# Designing a nanobody against a Thiomicrospira STAS domain-containing protein

The starting design is a 117-residue nanobody that sits against a mostly helical face of its target, a STAS domain-containing protein from Thiomicrospira.

Target sequence: MSSQVTLPENLTIHHINDHFAELKQSILSENENLVFDAGQIDSIDTSGLQMLLALVENLKSREVSFNWQNVNSTLKDNALNIGLVSQLQLQ

Starting design: QVQLQESGGGLVQAGGSLRLSCKASGINIDEVLLTWYRQAPGKERELVALISLDGRVRTVDSVKGRFTISRDNVQNTVYLEMNNLKPEDTAVYYCNAISYEGLQFYWGQGTQVTVSS

In silico complex, binder last:
Amino acid sequence: MSSQVTLPENLTIHHINDHFAELKQSILSENENLVFDAGQIDSIDTSGLQMLLALVENLKSREVSFNWQNVNSTLKDNALNIGLVSQLQLQ
Amino acid sequence: QVQLQESGGGLVQAGGSLRLSCKASGINIDEVLLTWYRQAPGKERELVALISLDGRVRTVDSVKGRFTISRDNVQNTVYLEMNNLKPEDTAVYYCNAISYEGLQFYWGQGTQVTVSS
């Protein structure tokens, strides 16, 4: 059974600790397949990208598959600027 | 208990170089996502460079070509080599680690870097 994780609107340094605590429970409880829904992301900084990379690395290390839905230009452009598009599997 | 200890900061003239160290204890650095952050006065803390579990490195555009992140698994230490320093690089530099297995988040106390013009 797959589950969906909806990423929050503000993935920035001021909010990242709270978001990370909330998201990690959903990530660590998933053993099969996970879908990241990026449609609500309105702002993201480099700490938000670091968090996403850590979540993806956790899933990869446990051989849990994942996919992205609703990727917007905010996420894709910021990931491109720091060179994380391929590691996050954003195409 | 996991601890991260930064060192190597200080006062340097513009154009100079520094090497920051982040020594880890209680965790092996080859089991974590390692990142250097900095926070300039009046600014938000920002990522500078990271090294992922597979050894790939990334740096932000503002320091690309000038800063290099690396790690020494024997000394359990991550480094930030900073060259051609500019006054805008003045900040407190923080080491950050996230363990990939448990998603545990760790910060160091920071080391001050001051670049005089």
């Amino acid at each position: 059974m797959s589950s969906q994780v909806t990423l929050p609107e503000n993935l920035t340094i001021h909010h990242i600790n709270d978001h990370f605590a909330e998201l990690k429970q959903s990530i660590l409880s998933e053993n099969e397949n996970l879908v990241f829904d990026a449609g609500q992301i309105d702002s993201i900084d480099t700490s938000g990208l670091q968090m996403l990379l850590a979540l993806v690395e956790n899933l990869k290390s446990r051989e849990v598959s994942f996919n992205w839905q609703n990727v917007n230009s905010t996420l894709k452009d910021n990931a491109l600027n720091i060179g994380l598009v391929s590691q996050l599997q954003l195409q | 208990q996991v601890q991260l200890q930064e060192s190597g900061g200080g006062l340097v003239q513009a154009g100079g170089s520094l090497r920051l160290s982040c020594k880890a204890s209680g965790i092996n650095i080859d089991e974590v996502l390692l990142t250097w952050y900095r926070q300039a006065p009046g600014k938000e803390r920002e990522l500078v460079a990271l090294i992922s579990l597979d050894g790939r490195v990334r740096t932000v555009d503002s320091v690309k070509g000038r800063f290099t992140i690396s790690r020494d698994n024997v000394q359990n230490t991550v480094y930030l080599e900073m060259n051609n320093l500019k006054p805008e690089d003045t900040a407190v530099y923080y080491c950050n680690a996230i363990s990939y297995e448990g998603l545990q988040f760790y910060w160091g106390q920071g080391t001050q870097v001051t670049v005089s013009s």

All structures and outcomes here come from computation, not from measurements of binding. Numbering is sequential along each chain, and residues belong to the binder unless identified as the target's.

In CDR3, I98, L103 and F105 gather around target F20, with L103 reaching across a broad, largely nonpolar patch. L33 in CDR1 and L50 in CDR2 rest on target L53, while T35, Y37 and N96 hydrogen-bond to target Q50. S52, R56 and R58 meet target Q87, and framework residues E44 and L47 engage target H14 and T46.

## Variant 1

Problem: What do E31R, L34M and L53V do to predicted affinity?

Solution: They leave it about unchanged. Positions 31 and 34 make no lasting target contact before or after, and position 53 loses only a glancing touch with target E57. The starting sequence remains the working design, the best so far, against which the next variant is judged.

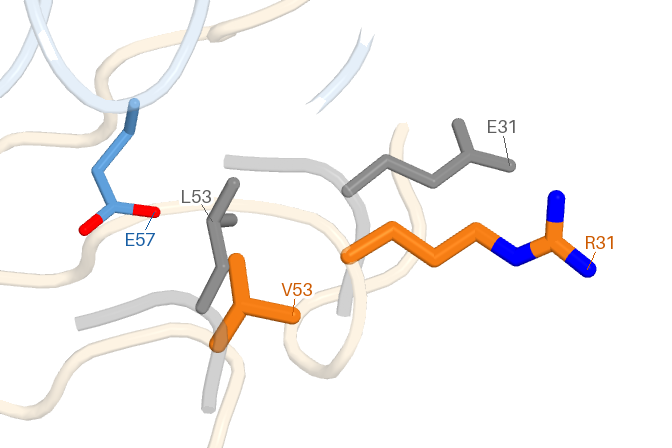
L53V and E31R are shown with target E57, with old side chains gray, new ones orange and target residues blue. Throughout, dashed lines are the polar contacts of just the one model drawn; the text follows the consensus of the predictions, so the two can differ.

## Variant 2

Problem: If I introduce S52Q, N96L and I98N, does predicted binding go down?

Solution: No, it holds steady, and the working design stays. Position 52 trades its hydrogen bond to target Q87 for one to the backbone of target I82. L96 and Y37 lack the earlier hydrogen bonds to target Q50, while N98 bonds to that residue's backbone but gives up isoleucine's packing. New contacts, including F105 against target Q50 and M51, may offset the losses.

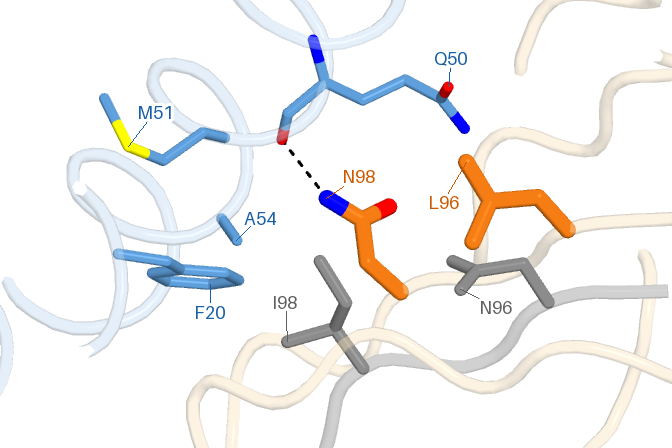
I98N and N96L are shown with target F20, Q50, M51 and A54.

## Variant 3

Problem: Assess whether I29V and R58E damage modelled binding.

Solution: They don't; predicted binding improves, and both enter the working design. Position 29 stays out of steady contact. E58 still lies against target G83 but loses arginine's hydrogen bonds to target G83 and Q87. These contacts do not explain the gain.

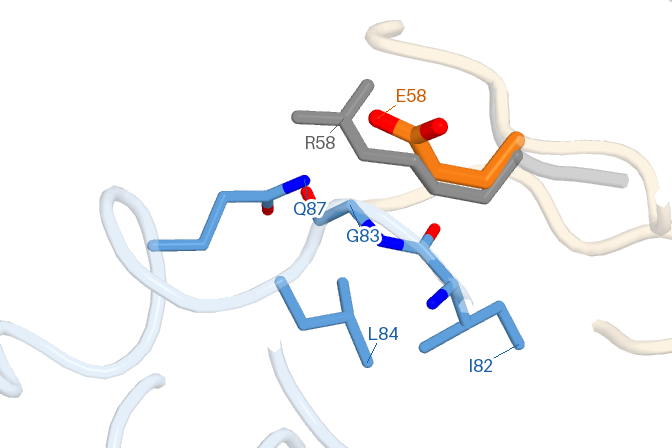
R58E is shown with target I82, G83, L84 and Q87.

## Variant 4

Problem: Do G102Y and L103D strengthen or weaken the predicted complex?

Solution: They weaken it and are dropped. L103 spans target F20, K24, I27, L28, A54, L55 and N58. Aspartate forms a salt bridge with target K24 but otherwise reaches only target F20 and A21, and the binder shifts. Y102 finds no stable partner. The charge pair apparently cannot replace broad nonpolar packing, although neither substitution is tested alone.

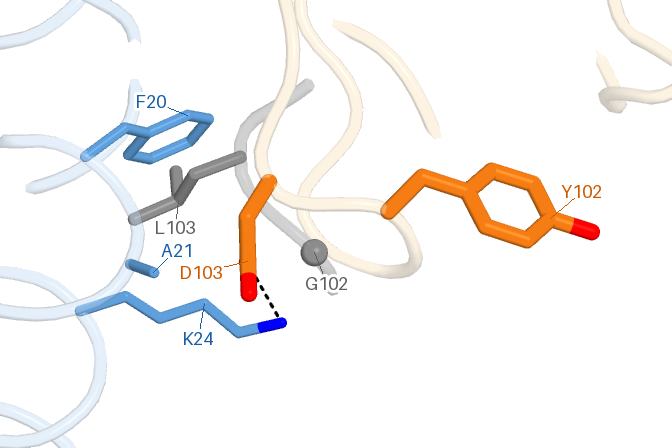
L103D and G102Y are shown with target F20, A21 and K24, with the old binder overlaid on the new pose.

## Variant 5

Problem: What is the verdict on Y100L, Q104D and F105M?

Solution: They are predicted to be beneficial, and all are carried forward. L100 keeps tyrosine's contact with target E57 and its backbone hydrogen bond to target N58, and adds packing on target A54. D104 turns a faint contact with target K24 into a salt bridge, while M105 stays against target F20. Either the added packing or the charge pairing could account for the gain.

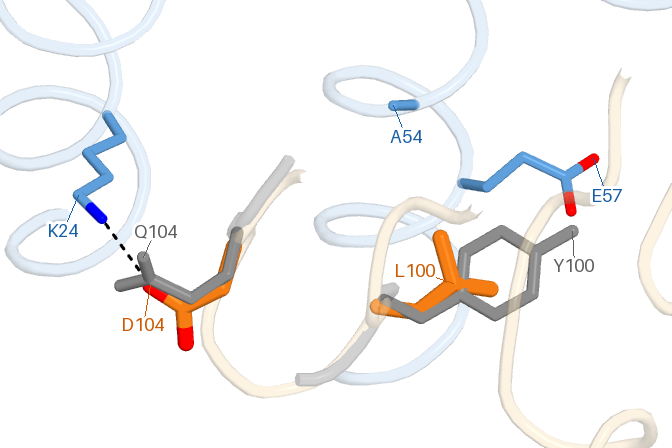
Y100L and Q104D are shown with target K24, A54 and E57.

## Variant 6

Problem: In what direction, if any, does L103I move predicted binding?

Solution: Downward, so leucine stays. Isoleucine retains most of leucine's partners but loses target A54. Since both are hydrophobic and equal in size, this patch seems sensitive to where the side chain branches.

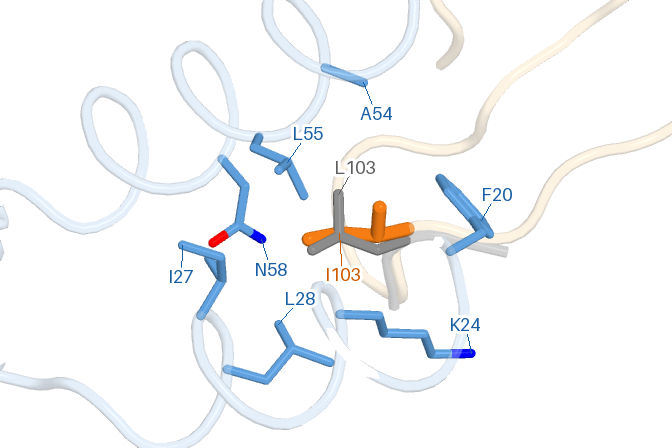
L103I is shown with target F20, K24, I27, L28, A54, L55 and N58.

## Variant 7

Problem: What does G102K do to computed affinity?

Solution: It raises it, and K102 joins the working design. Like glycine, lysine only grazes target K24 and L28. Elsewhere, W107 gains contact with target I13, but the local contacts offer no clear explanation.

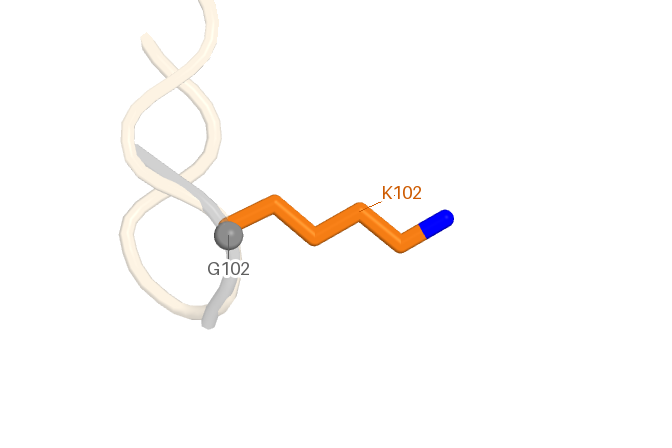
G102K is shown with no target residue near enough to draw.

## Variant 8

Problem: If I introduce E58V and D104L, is binding expected to go down?

Solution: No, it is expected to hold steady, and neither is adopted. Position 58 moves its packing from target G83 to target L84, and L104 gives up the salt bridge to target K24. That bridge may be dispensable, or valine may compensate for it.

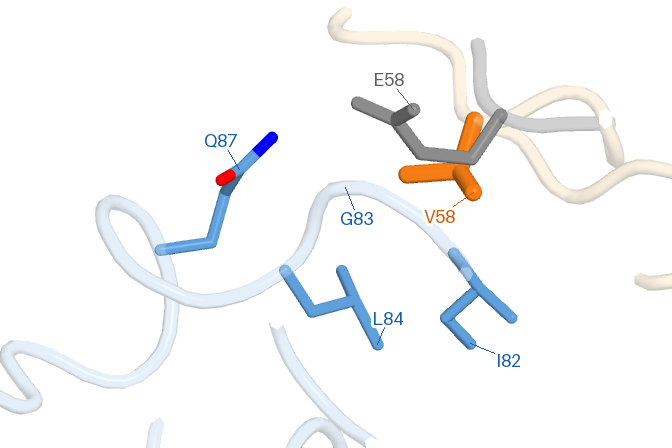
E58V is shown with target I82, G83, L84 and Q87.

## Variant 9

Problem: Assess whether E101A damages predicted binding.

Solution: It doesn't; predicted binding is stable, and the working design keeps E101. Glutamate and alanine both merely brush target L28 and N58, suggesting that this side chain contributes little.

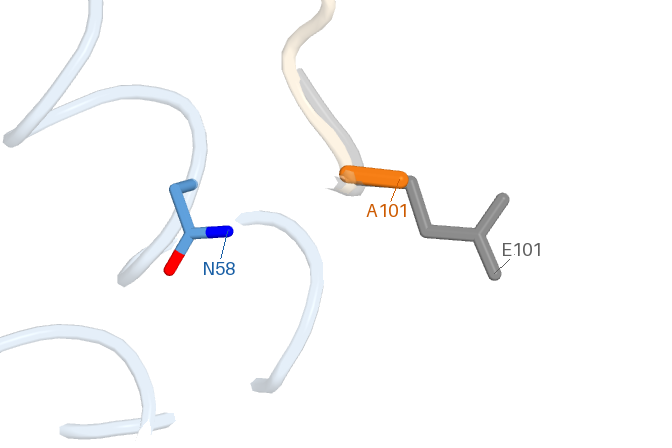
E101A is shown with target N58.

## Variant 10

Problem: Do L100N and L103Y strengthen or weaken the modelled complex?

Solution: They weaken it greatly and are discarded. Both leucines cover target A54 and its neighbours, whereas the variant cannot be placed reliably, so its contacts are unknown. Tyrosine may be too bulky for the patch, and polar asparagine may replace leucine's packing poorly.

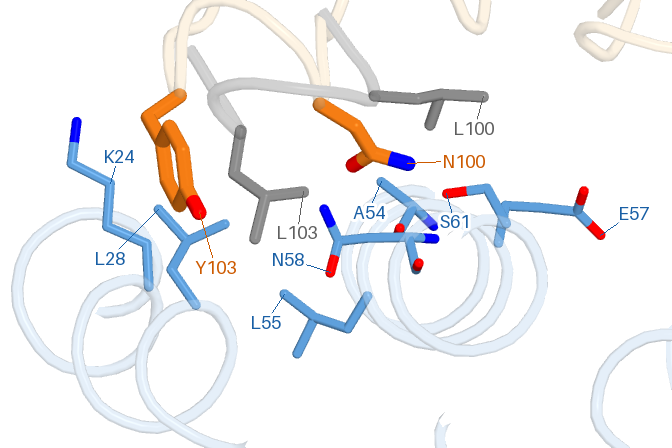
L103Y and L100N are overlaid on the earlier pose, with target K24, L28, A54, L55, E57, N58 and S61.

## Variant 11

Problem: What is the verdict on T35D, E58G and E101D?

Solution: They are predicted to be highly detrimental, and none is kept. D35 preserves threonine's contacts with target Q50, and D101 remains peripheral. G58 loses the packing on target G83, while Y37, L47 and S52 also lose contacts. A charge beside target Q50 or a more flexible CDR2 could be responsible.

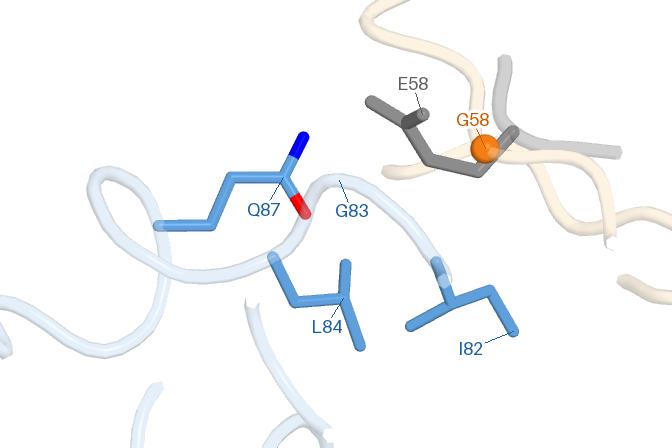
E58G is shown with target I82, G83, L84 and Q87.

## Variant 12

Problem: In what direction, if any, do L50T, R56Q and N96L move predicted binding?

Solution: Sharply downward, so the working design stands. T50 loses the packing on target L53, Q56 leaves target Q87, and L96 loses the hydrogen bond to target Q50. N96L is tolerated in variant 2, which points tentatively to the CDR2 substitutions, though the surrounding sequence differs.

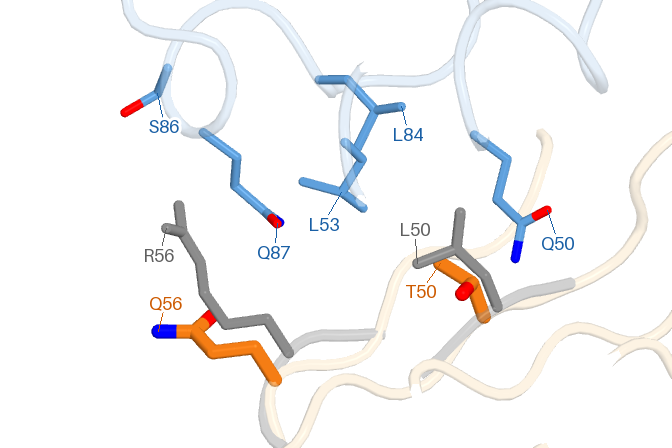
L50T and R56Q are shown with target Q50, L53, L84, S86 and Q87.

## Variant 13

Problem: What do S52L and E58Q do to predicted affinity?

Solution: They raise it, and both are carried forward. L52 exchanges serine's hydrogen bond to target Q87 for packing against target L53 and E57. Q58 keeps contact with target G83, extends to target I82 and L84, and hydrogen-bonds to the backbone of target I82. Its amide can donate a hydrogen bond, which charged glutamate cannot. Either substitution, or both, may supply the gain.

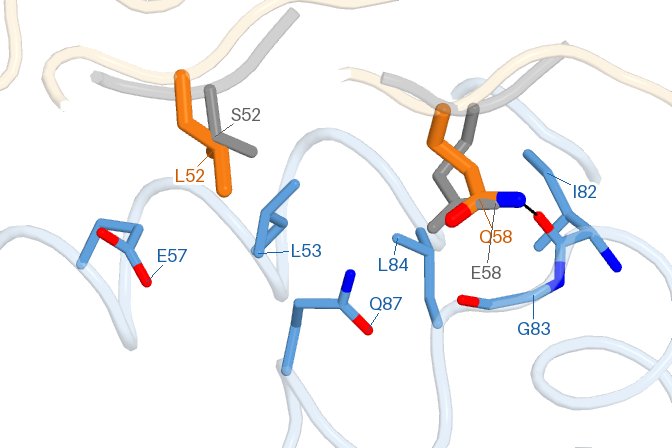
E58Q and S52L are shown with target L53, E57, I82, G83, L84 and Q87.

## Variant 14

Problem: If I introduce V32S, does computed binding go down?

Solution: Yes, it drops steeply, so valine stays. Neither residue contacts the target consistently, and Q58's lost packing on target G83 hardly explains so large an effect. Valine may support the shape of CDR1 from within the binder.

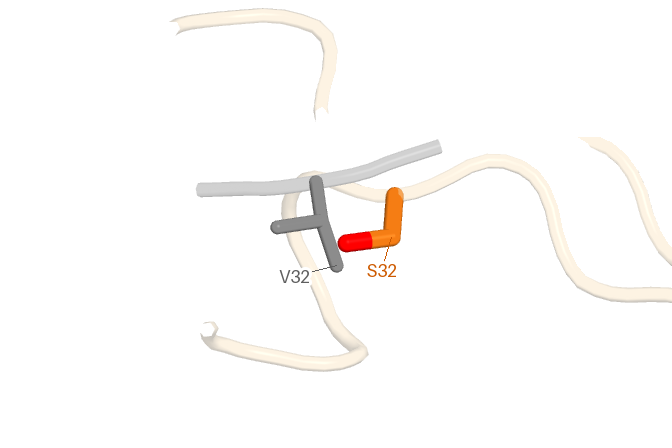
V32S is shown with no target residue within drawing range.

## Variant 15

Problem: Assess whether I98R and D104L damage modelled binding.

Solution: They do; predicted binding suffers badly, and both are dropped. R98 loses isoleucine's contact with target F20 and hydrogen-bonds to target Q50, while T35 and Y37 lose their bonds to that residue. L104 again forfeits the salt bridge. Because variant 8 tolerates D104L, arginine is the likelier cause. Its bulk and charge may disrupt a site that accepts the smaller, neutral asparagine in variant 2.

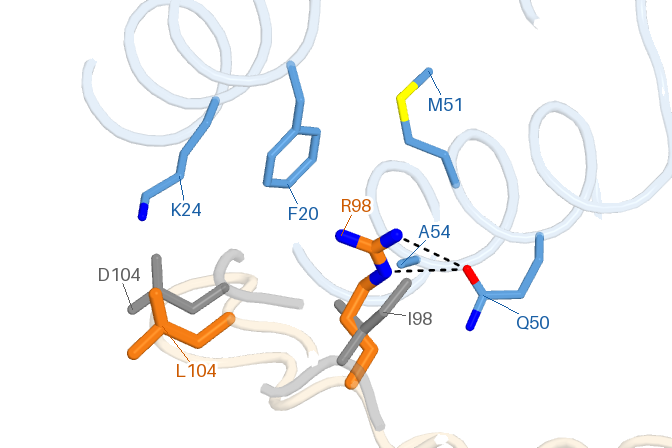
I98R and D104L are shown with target F20, K24, Q50, M51 and A54.

## Variant 16

Problem: Do R56K, I98K and L103Y strengthen or weaken the predicted complex?

Solution: They weaken it severely and are not retained. No dependable pose emerges. R56K preserves a positive charge that lies near target K60 in the working design, while the other substitutions replace aliphatic residues against target F20. Variants 10 and 15 cast suspicion on L103Y and I98K without isolating either.

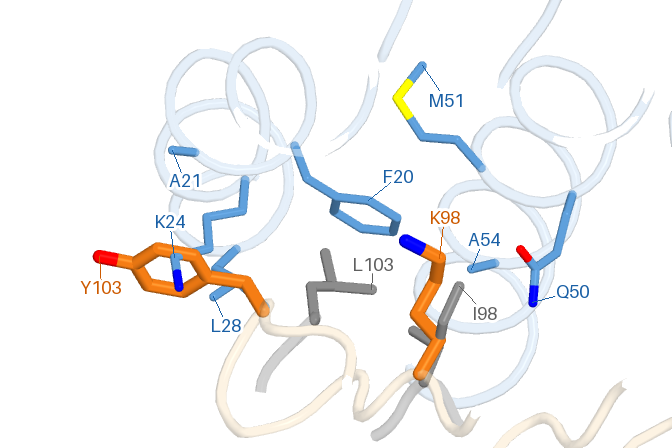
L103Y and I98K are overlaid on the earlier pose, with target F20, A21, K24, L28, Q50, M51 and A54.

## Variant 17

Problem: What is the verdict on L33V and L50S?

Solution: They are predicted to be strongly detrimental, and the working design is unchanged. Both shorter side chains lose target L53, and V33 also loses target A54. S50 gains a hydrogen bond to target Q50, but Y37 loses its hold on that residue. New contacts elsewhere apparently cannot make up for the missing nonpolar cover.

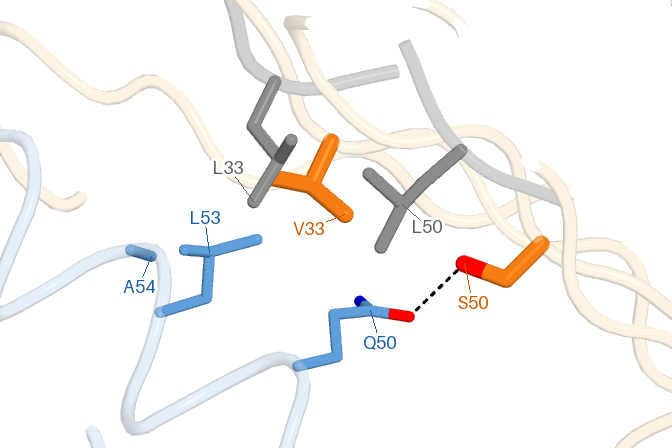
L33V and L50S are shown with target Q50, L53 and A54.

## The final design and what the target wants

The best design overall is variant 13, predicted to bind far better than the start, with a confidently modelled interface. Relative to the start, it carries I29V, S52L, R58Q, Y100L, G102K, Q104D and F105M.

Final design: QVQLQESGGGLVQAGGSLRLSCKASGINVDEVLLTWYRQAPGKERELVALILLDGRVQTVDSVKGRFTISRDNVQNTVYLEMNNLKPEDTAVYYCNAISLEKLDMYWGQGTQVTVSS

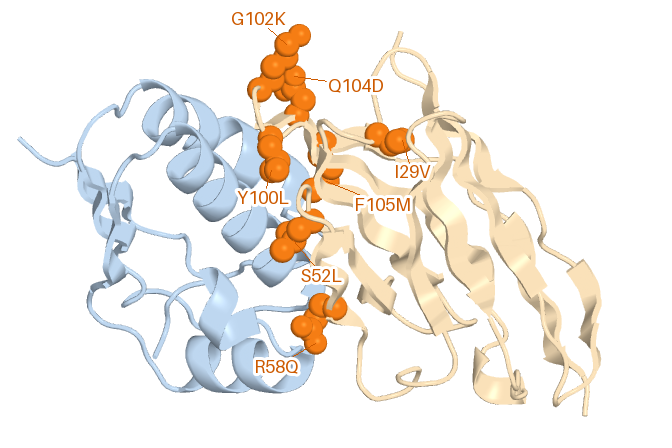
The final complex shows the target in pale blue and the binder in pale orange, with side chains that differ from the start as orange spheres.

The predictions favor well-fitted aliphatic side chains over the target's helices. Leucine at 103 is the clearest case, since even isoleucine does worse. I98, L100 and M105 extend the packing around target F20 and A54, and leucines at 33, 50 and 52 cover target L53.

The favored polar arrangement has neutral T35, Y37 and N96 around target Q50, and glutamine at 58 against the backbone of target I82. D104 pairs with target K24 but may be replaceable, and position 101 tolerates alanine. V32 and K102 are preferred despite little or no direct contact.

The predictions argue against serine at 32. On evidence from combined substitutions only, they also disfavor aspartate or tyrosine at 103, long positive side chains at 98, shorter ones at 33 and 50, and aspartate at 35 together with glycine at 58.